Student: How does a nanobody grip a site that mixes greasy side chains with polar backbone groups, which need new partners when they lose contact with water? The target is a SinR family protein from Comamonadaceae, possibly one domain of it.

Target sequence: MNKILFGYDLNKQGQDYAALIKRIQATFPNYWHCLDSTWIVETPSSATQVRDWLSPLIDSNDELFVVDITGKQAAWKGFTGTCSSWLSDNL

Starting nanobody: EVQLVESGGGVVQPGGSLRLSCAASGFTVRDALLYWYRQAAGIERELIASIFLDGVTRYVDSVKGRFTISRDNSENTMYLQMNSLRAEDTGLYYCTAAIPIEETPGSGTYRSYWGQGTLVTVSS

In silico complex, binder last:
Amino acid sequence: MNKILFGYDLNKQGQDYAALIKRIQATFPNYWHCLDSTWIVETPSSATQVRDWLSPLIDSNDELFVVDITGKQAAWKGFTGTCSSWLSDNL
Amino acid sequence: EVQLVESGGGVVQPGGSLRLSCAASGFTVRDALLYWYRQAAGIERELIASIFLDGVTRYVDSVKGRFTISRDNSENTMYLQMNSLRAEDTGLYYCTAAIPIEETPGSGTYRSYWGQGTLVTVSS
């Protein structure tokens, strides 16, 4: 299983942000979304495949970055509760 | 015990059709997030189709319009109808189910179950 980090900037007014969040959660049910526009998901898919799966969910003016962080060191500050424990359990 | 058992794979000519079945036991398919993945040699497993709890389906662009994911709640079975098959569709096809453990707005964990895979070979 890969650990895929992705982030986006949504540039269009009127974007249904709640619907986007729901679609991502349903596609990648093992997820971390404790920053506004940054996610970590667990998936057997590659960063390229995740990018291609996500691209239809955003507009042509939006930006998307995807990186495979499997097996890389991580550090964080300020998260509590499940936001912190998910990182400890999954990274 | 949860089990997923795929069937219906085989050898088919380009342009042909196959219907894959995934029989589930130990849970109700209506209560799970359901997916098909495929794996070609030397490539990571690719998510190709999803069916969500509300029945909404999504597909990767390369199969959209050719493949259809469905479920039959009375048979506790998921299907993948594959039409207009191409050589690049050759691979090992896995059905999967994700059953929630914990969900919050900020994080989710699911227990995932996988079938053994069924081989589809598209050759001319």
């Amino acid at each position: 299983m890969n650990k895929i980090l992705f982030g986006y900037d949504l540039n269009k007014q009127g974007q249904d942000y709640a619907a986007l969040i729901k679609r991502i959660q349903a596609t990648f049910p093992n997820y971390w979304h404790c920053l506004d526009s940054t996610w970590i998901v667990e998936t057997p898919s590659s960063a390229t495949q995740v990018r291609d799966w996500l691209s239809p969910l955003i507009d042509s003016n939006d930006e998307l970055f995807v990186v495979d962080i499997t097996g890389k060191q991580a550090a964080w500050k300020g998260f509590t509760g499940t936001c912190s424990s998910w990182l400890s359990d999954n990274l | 015990e949860v089990q997923l058992v795929e069937s219906g794979g085989g050898v088919v000519q380009p342009g042909g059709s196959l219907r894959l079945s995934c029989a589930a036991s130990g849970f109700t398919v209506r209560d799970a997030l359901l997916y098909w993945y495929r794996q070609a040699a030397g490539i990571e497993r690719e998510l190709i189709a999803s069916i969500f709890l509300d029945g909404v389906t999504r597909y990767v662009d390369s199969v959209k319009g050719r493949f259809t994911i469905s479920r039959d709640n009375s048979e506790n079975t998921m299907y993948l109808q594959m039409n207009s098959l191409r050589a690049e569709d050759t691979g090992l096809y896995y059905c999967t189910a994700a059953i929630p453990i914990e969900e919050t707005p900020g994080s989710g964990t699911y227990r995932s179950y996988w079938g053994q895979g069924t081989l589809v070979t598209v050759s001319s």

Tutor: It has to balance shape, burial and hydrogen bonding, so we compare each candidate with the running best. Every structure and outcome here is a computed prediction, not a laboratory measurement. Numbering runs sequentially along each chain, without an antibody scheme, and all mutations are in the binder.

Student: What does L33->F in CDR1 do?

Tutor: It ranks far higher and becomes the running best. Leucine touches only target P29, whereas phenylalanine lies against A26, T27, F28 and P29. The broad ring probably covers this helix end more completely. The pose also shifts: binder Y35 and Y37 lose contacts, while binder F52 reaches target T27 and binder L53 gains packing and a backbone hydrogen bond with target A26.

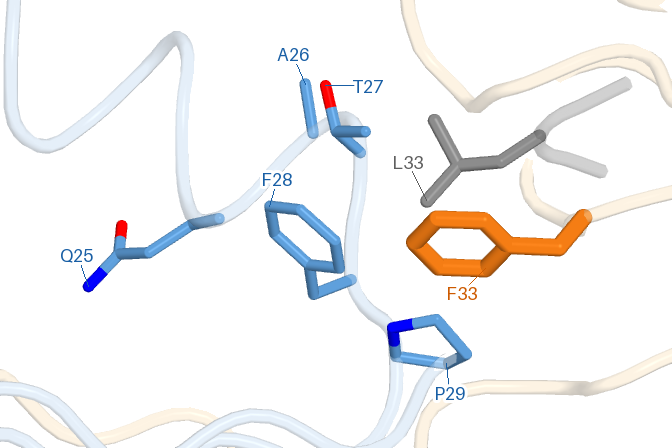
L33->F beside target A26 to P29, with the old side chain gray, the new one orange and target residues blue. Here and below, any dashes link polar atoms that lie close in one sampled model; a bond that most other predictions lack is treated as absent in the text.

Student: With F33 in place, what about L53->M and D54->V in CDR2?

Tutor: The pair ranks far lower and is dropped. In the running best, both residues rest on target A26, and binder D54 forms a salt bridge with target R23. Valine cannot supply that charge, which may contribute. However, this candidate cannot be placed reliably on the target, and the two effects cannot be separated.

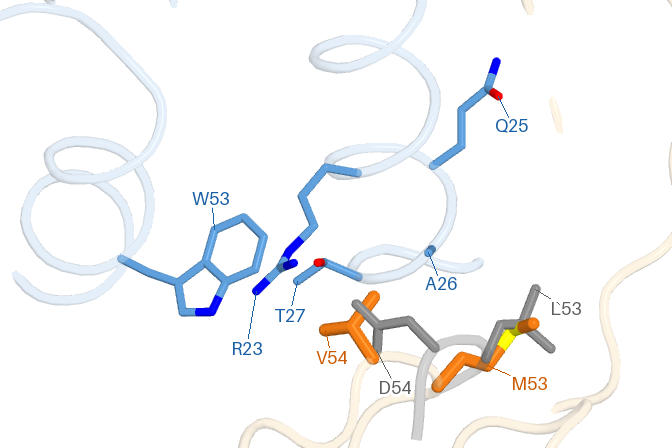
L53->M and D54->V near target R23, A26 and T27.

Student: And G108->N in CDR3?

Tutor: It is predicted to destabilize the complex greatly, so glycine stays. Asparagine keeps the backbone hydrogen bonds to target Y31 and W86 and adds packing on Y31, but binder S107 loses its hydrogen bond to target T82. Perhaps the loop needs the backbone freedom of glycine to position its neighbours.

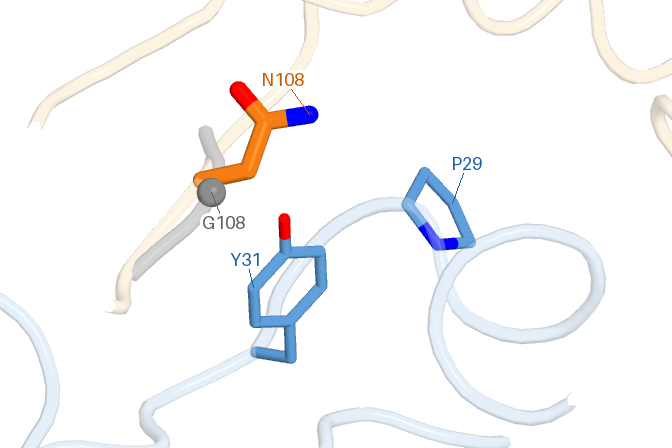
G108->N with target P29 and Y31.

Student: Suppose F52->S in CDR2 comes with A98->V and E102->L in CDR3.

Tutor: That candidate ranks much lower and is set aside. Beforehand, binder F52 leans on target T27, binder A98 sits against target P29, and binder E102 only grazes target T82. No dependable arrangement emerges afterwards. Crowding at the proline by the branched valine is conceivable, but any of the three mutations could be responsible.

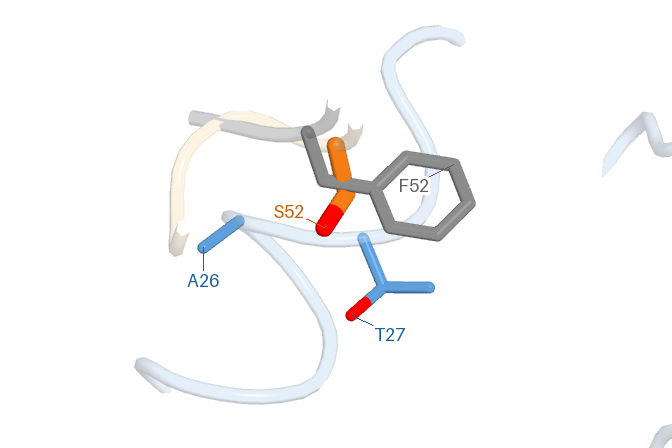
F52->S beside target A26 and T27.

Student: How does L53->W fare alone?

Tutor: Far lower in rank, so leucine remains. Binder L53 nestles against target A26 while their backbones share a hydrogen bond. Tryptophan may be too bulky for that close approach, although the modelled placement is too uncertain to show it. The earlier methionine candidate also fits a preference for leucine's shape.

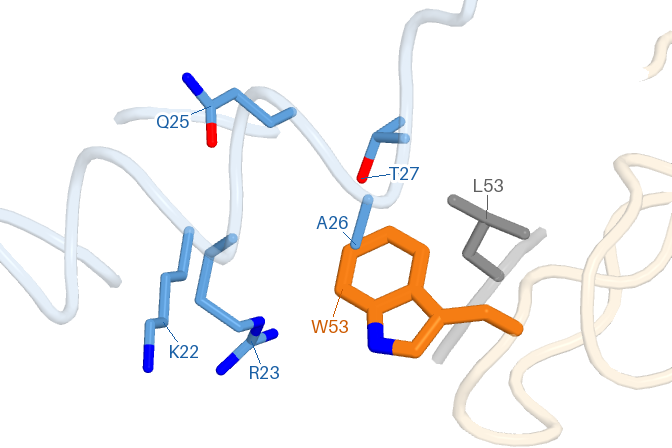
L53->W laid onto the earlier design's pose, near target R23, A26 and T27.

Student: What happens with S107->V in CDR3?

Tutor: This mutation is predicted to stabilize the complex and joins the running best. Serine hydrogen-bonds to target T82 and Y31 and touches W86. Valine gives up those bonds and packs against target T82, C83 and W86, while binder G108 loses its bond to W86. The patch seems to suit a small nonpolar side chain well enough to outweigh the lost hydrogen bonds.

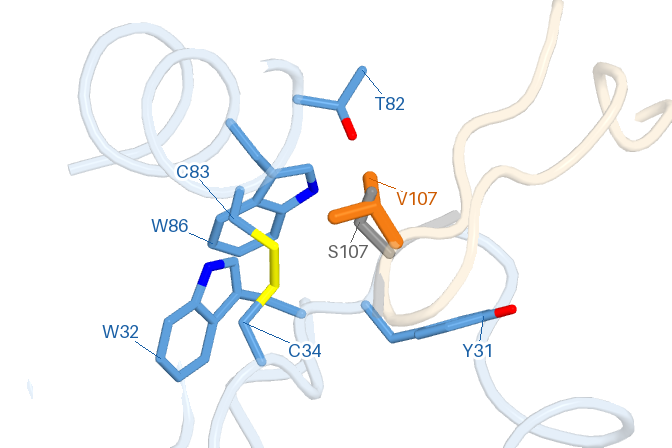
S107->V among target Y31, T82, C83 and W86.

Student: On that background, what about D54->W with G108->Q?

Tutor: Together they rank lower, and neither is kept. Tryptophan trades the salt bridge to target R23 for packing there and a hydrogen bond to T27. Glutamine adds bonds to the target backbone at F28 and P29, and packs against P29 and Y31. Losing the charge or the flexible glycine may cost more than these contacts return.

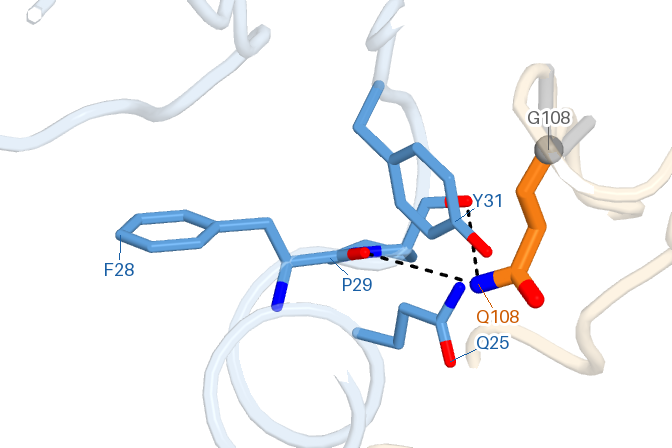
G108->Q near target F28, P29 and Y31.

Student: What comes of combining F52->A with the CDR3 mutations E103->R and G106->R?

Tutor: The candidate ranks higher, and all three carry forward. Binder E103 hardly reaches target Y31, but arginine lies along P29 and Y31 and hydrogen-bonds to the backbone of Q25, F28 and P29. Its guanidinium group is a natural partner for carbonyl oxygens at a helix end. Binder R106 keeps the backbone bond to target H33 and adds contact with C83, while binder A52 largely withdraws from target T27. The new bonds from position 103 are an attractive explanation, but no mutation is isolated here.

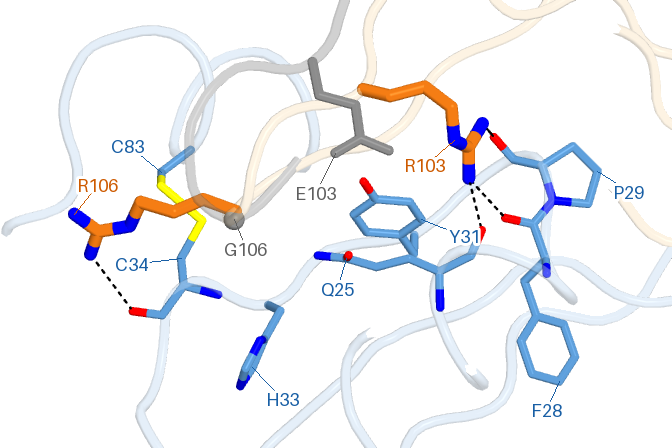
E103->R and G106->R with target Q25, F28, P29, Y31, H33 and C83.

Student: And P105->G, in the same loop?

Tutor: The ranking is essentially unchanged, and the running best keeps proline. Its backbone hydrogen bond to target Q25 disappears, leaving glycine just brushing Q25 and H33. Neither that bond nor the rigid ring appears crucial.

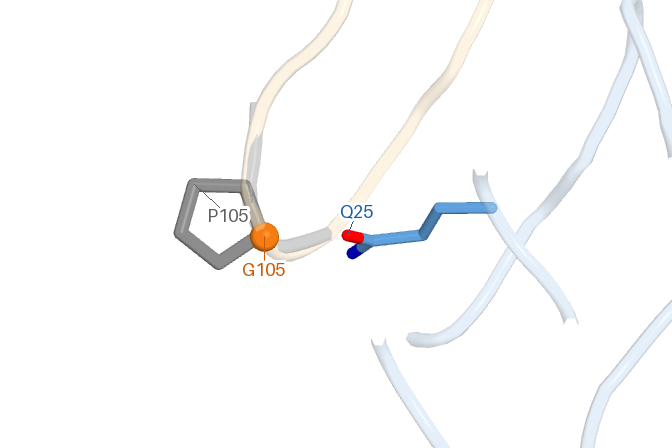
P105->G beside target Q25.

Student: What about T104->I, V107->L and T109->S, all in CDR3?

Tutor: Strong destabilization is predicted, so they are discarded. Binder I104 retains the backbone bond to target Y31, and position 109 stays peripheral. Leucine at 107 reaches further than valine, adding target W32, C34 and C83. Elsewhere, however, binder L53 loses packing on target A26, and binder R103 on target P29. The larger leucine might displace the loop, though the other mutations could also be to blame.

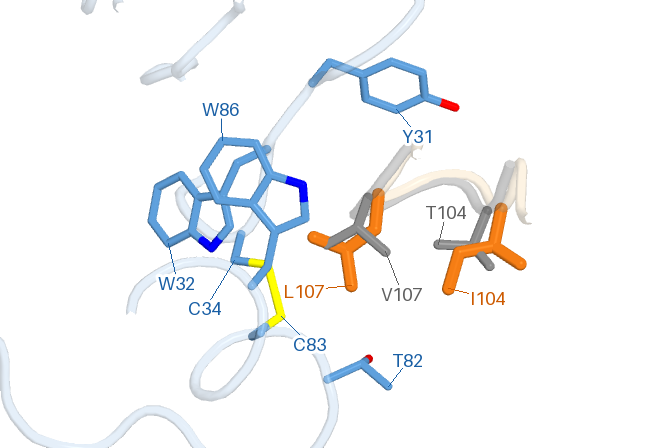
V107->L and T104->I with target Y31, W32, C34, T82, C83 and W86.

Student: How does Y110->W in CDR3 compare?

Tutor: It ranks far lower, and tyrosine stays. Both rings contact target P29 and N30 and hydrogen-bond to E42, but tryptophan loses the packing against E42. That small difference does not readily explain so large a drop.

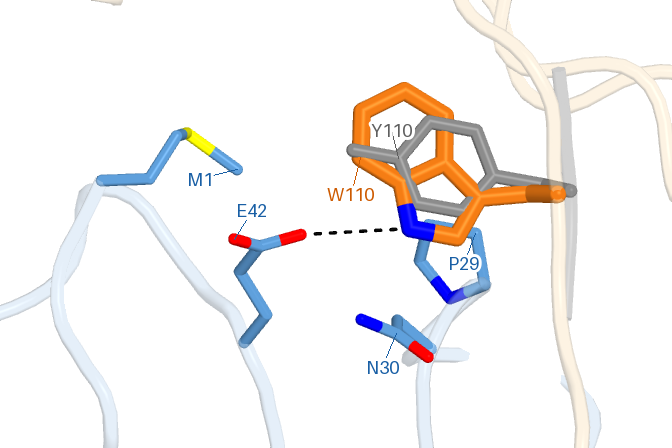
Y110->W near target P29, N30 and E42.

Student: What does G108->F do?

Tutor: This candidate falls far below the running best and yields no trustworthy pose. In the running best, the glycine backbone bonds to target Y31 and W86. Asparagine, glutamine and phenylalanine all appear in lower-ranking candidates, suggesting that this position accommodates side chains poorly, whether polar or greasy.

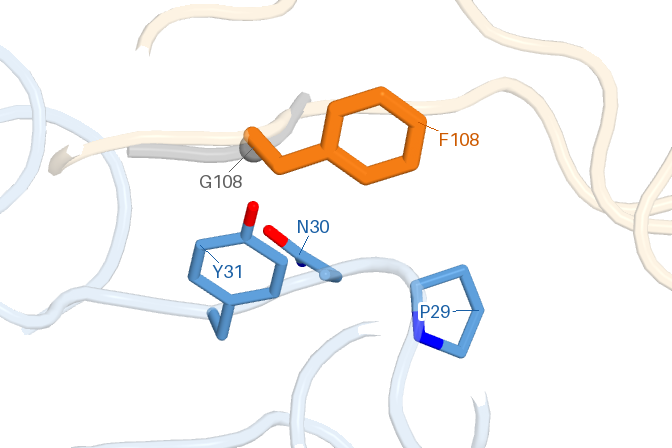
G108->F beside target P29, N30 and Y31.

Student: And D54->W by itself?

Tutor: It ranks lower, so aspartate is retained. Contact with target A26 survives, but the salt bridge to R23 is gone. A small acidic group seems to suit this neighbourhood better than a large ring, which may also account for part of the earlier double mutant's decline.

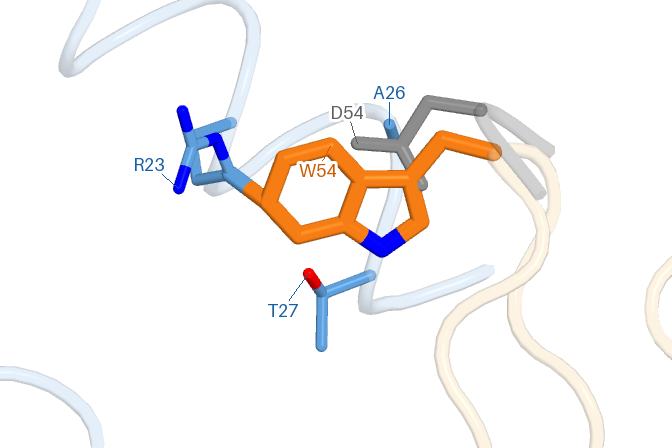
D54->W with target R23, A26 and T27.

Student: Suppose R58->N in CDR2 accompanies P105->E and R106->G.

Tutor: The result is about level, and the running best stands. Binder position 58 lets go of target W53, and position 105 loses its bond to target Q25. Glycine at 106 gives up target C83 but preserves the backbone bond to H33, while binder V56 picks up target R23. The lost contacts look dispensable, unless opposing effects cancel.

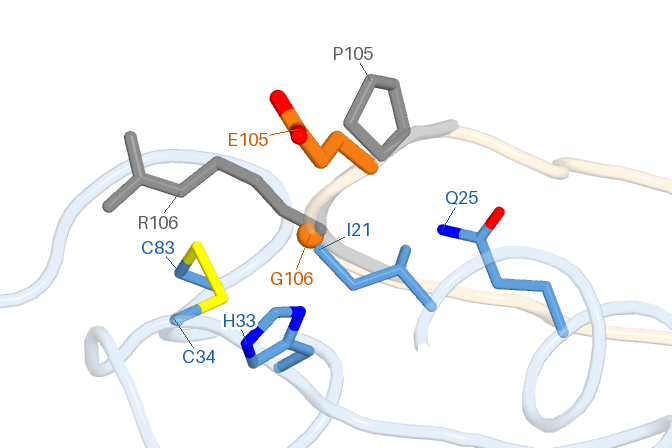
R106->G and P105->E near target Q25, H33 and C83.

Student: What about A52->F with R106->E?

Tutor: The pair is predicted to stabilize the complex and becomes the running best. The restored phenylalanine rests on target T27, which alanine scarcely reaches. Glutamate keeps the backbone bond to target H33 and the contact with C83, and adds C34. No salt bridge appears, so improved packing is a plausible reason, though either mutation could supply the gain.

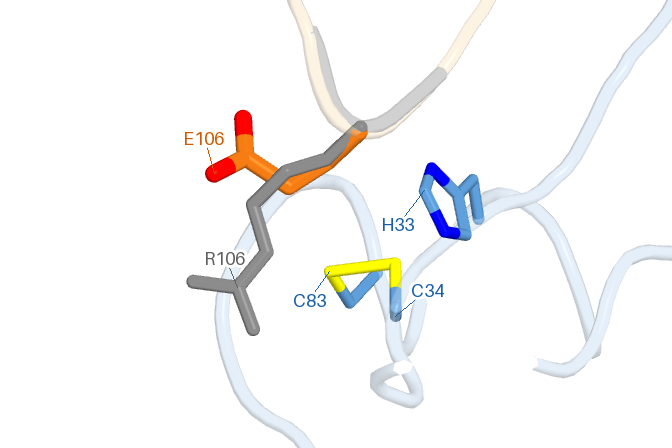
R106->E beside target H33, C34 and C83.

Student: And F33->A in CDR1?

Tutor: It ranks lower, so phenylalanine stays. The ring spans target A26 through P29, whereas alanine only skims P29. Binder R103 also loses its bond to target P29 and its packing on Y31, and new contacts from binder V56 and T109 evidently do not compensate. As with leucine, less coverage of the helix end seems costly.

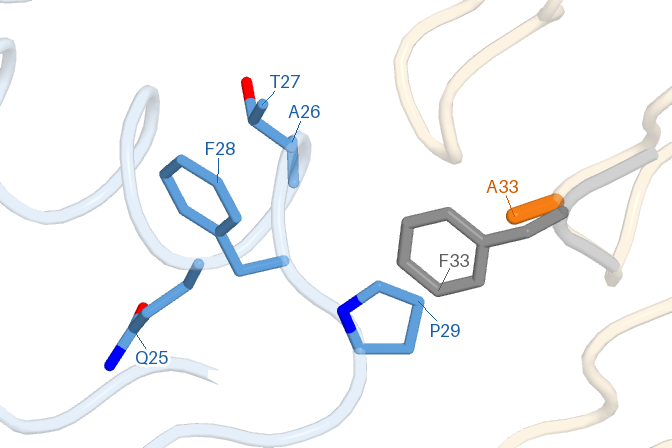
F33->A with target A26, T27, F28 and P29.

Student: Which design is best overall?

Tutor: The one carrying L33->F, E103->R, G106->E and S107->V, with position 52 back at its original phenylalanine. It ranks far higher than the start, and its interface is predicted with confidence.

Final sequence: EVQLVESGGGVVQPGGSLRLSCAASGFTVRDAFLYWYRQAAGIERELIASIFLDGVTRYVDSVKGRFTISRDNSENTMYLQMNSLRAEDTGLYYCTAAIPIERTPEVGTYRSYWGQGTLVTVSS

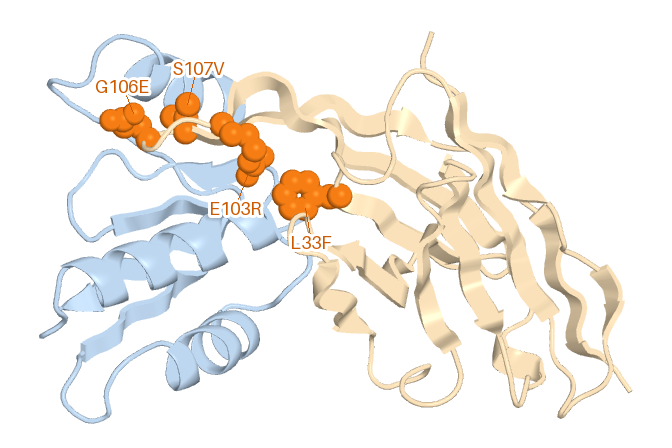
The whole final complex, with the target pale blue, the binder pale orange and side chains that differ from the start as orange spheres.

Student: So what does this target want from a binder?

Tutor: The predictions favor covering target A26 to P29 with an aromatic ring at binder position 33, supported by L53 and a small acidic residue at 54, although the salt bridge to target R23 is absent from the final model. Binder F52, R103 and E106 also sit in the interface, with arginine bonding to the target backbone, but their support comes only from combined mutations.

In CDR3, they favor backbone hydrogen bonds to target Y31 and H33, a compact nonpolar valine at 107 against target T82 and W86, glycine at 108, and tyrosine at 110 beside target E42. Binder positions 58, 105 and 106 appear more forgiving. The predictions argue against shrinking 33, adding a side chain at 108, or placing tryptophan at 53, 54 or 110, and extra contacts alone are no assurance of a better fit.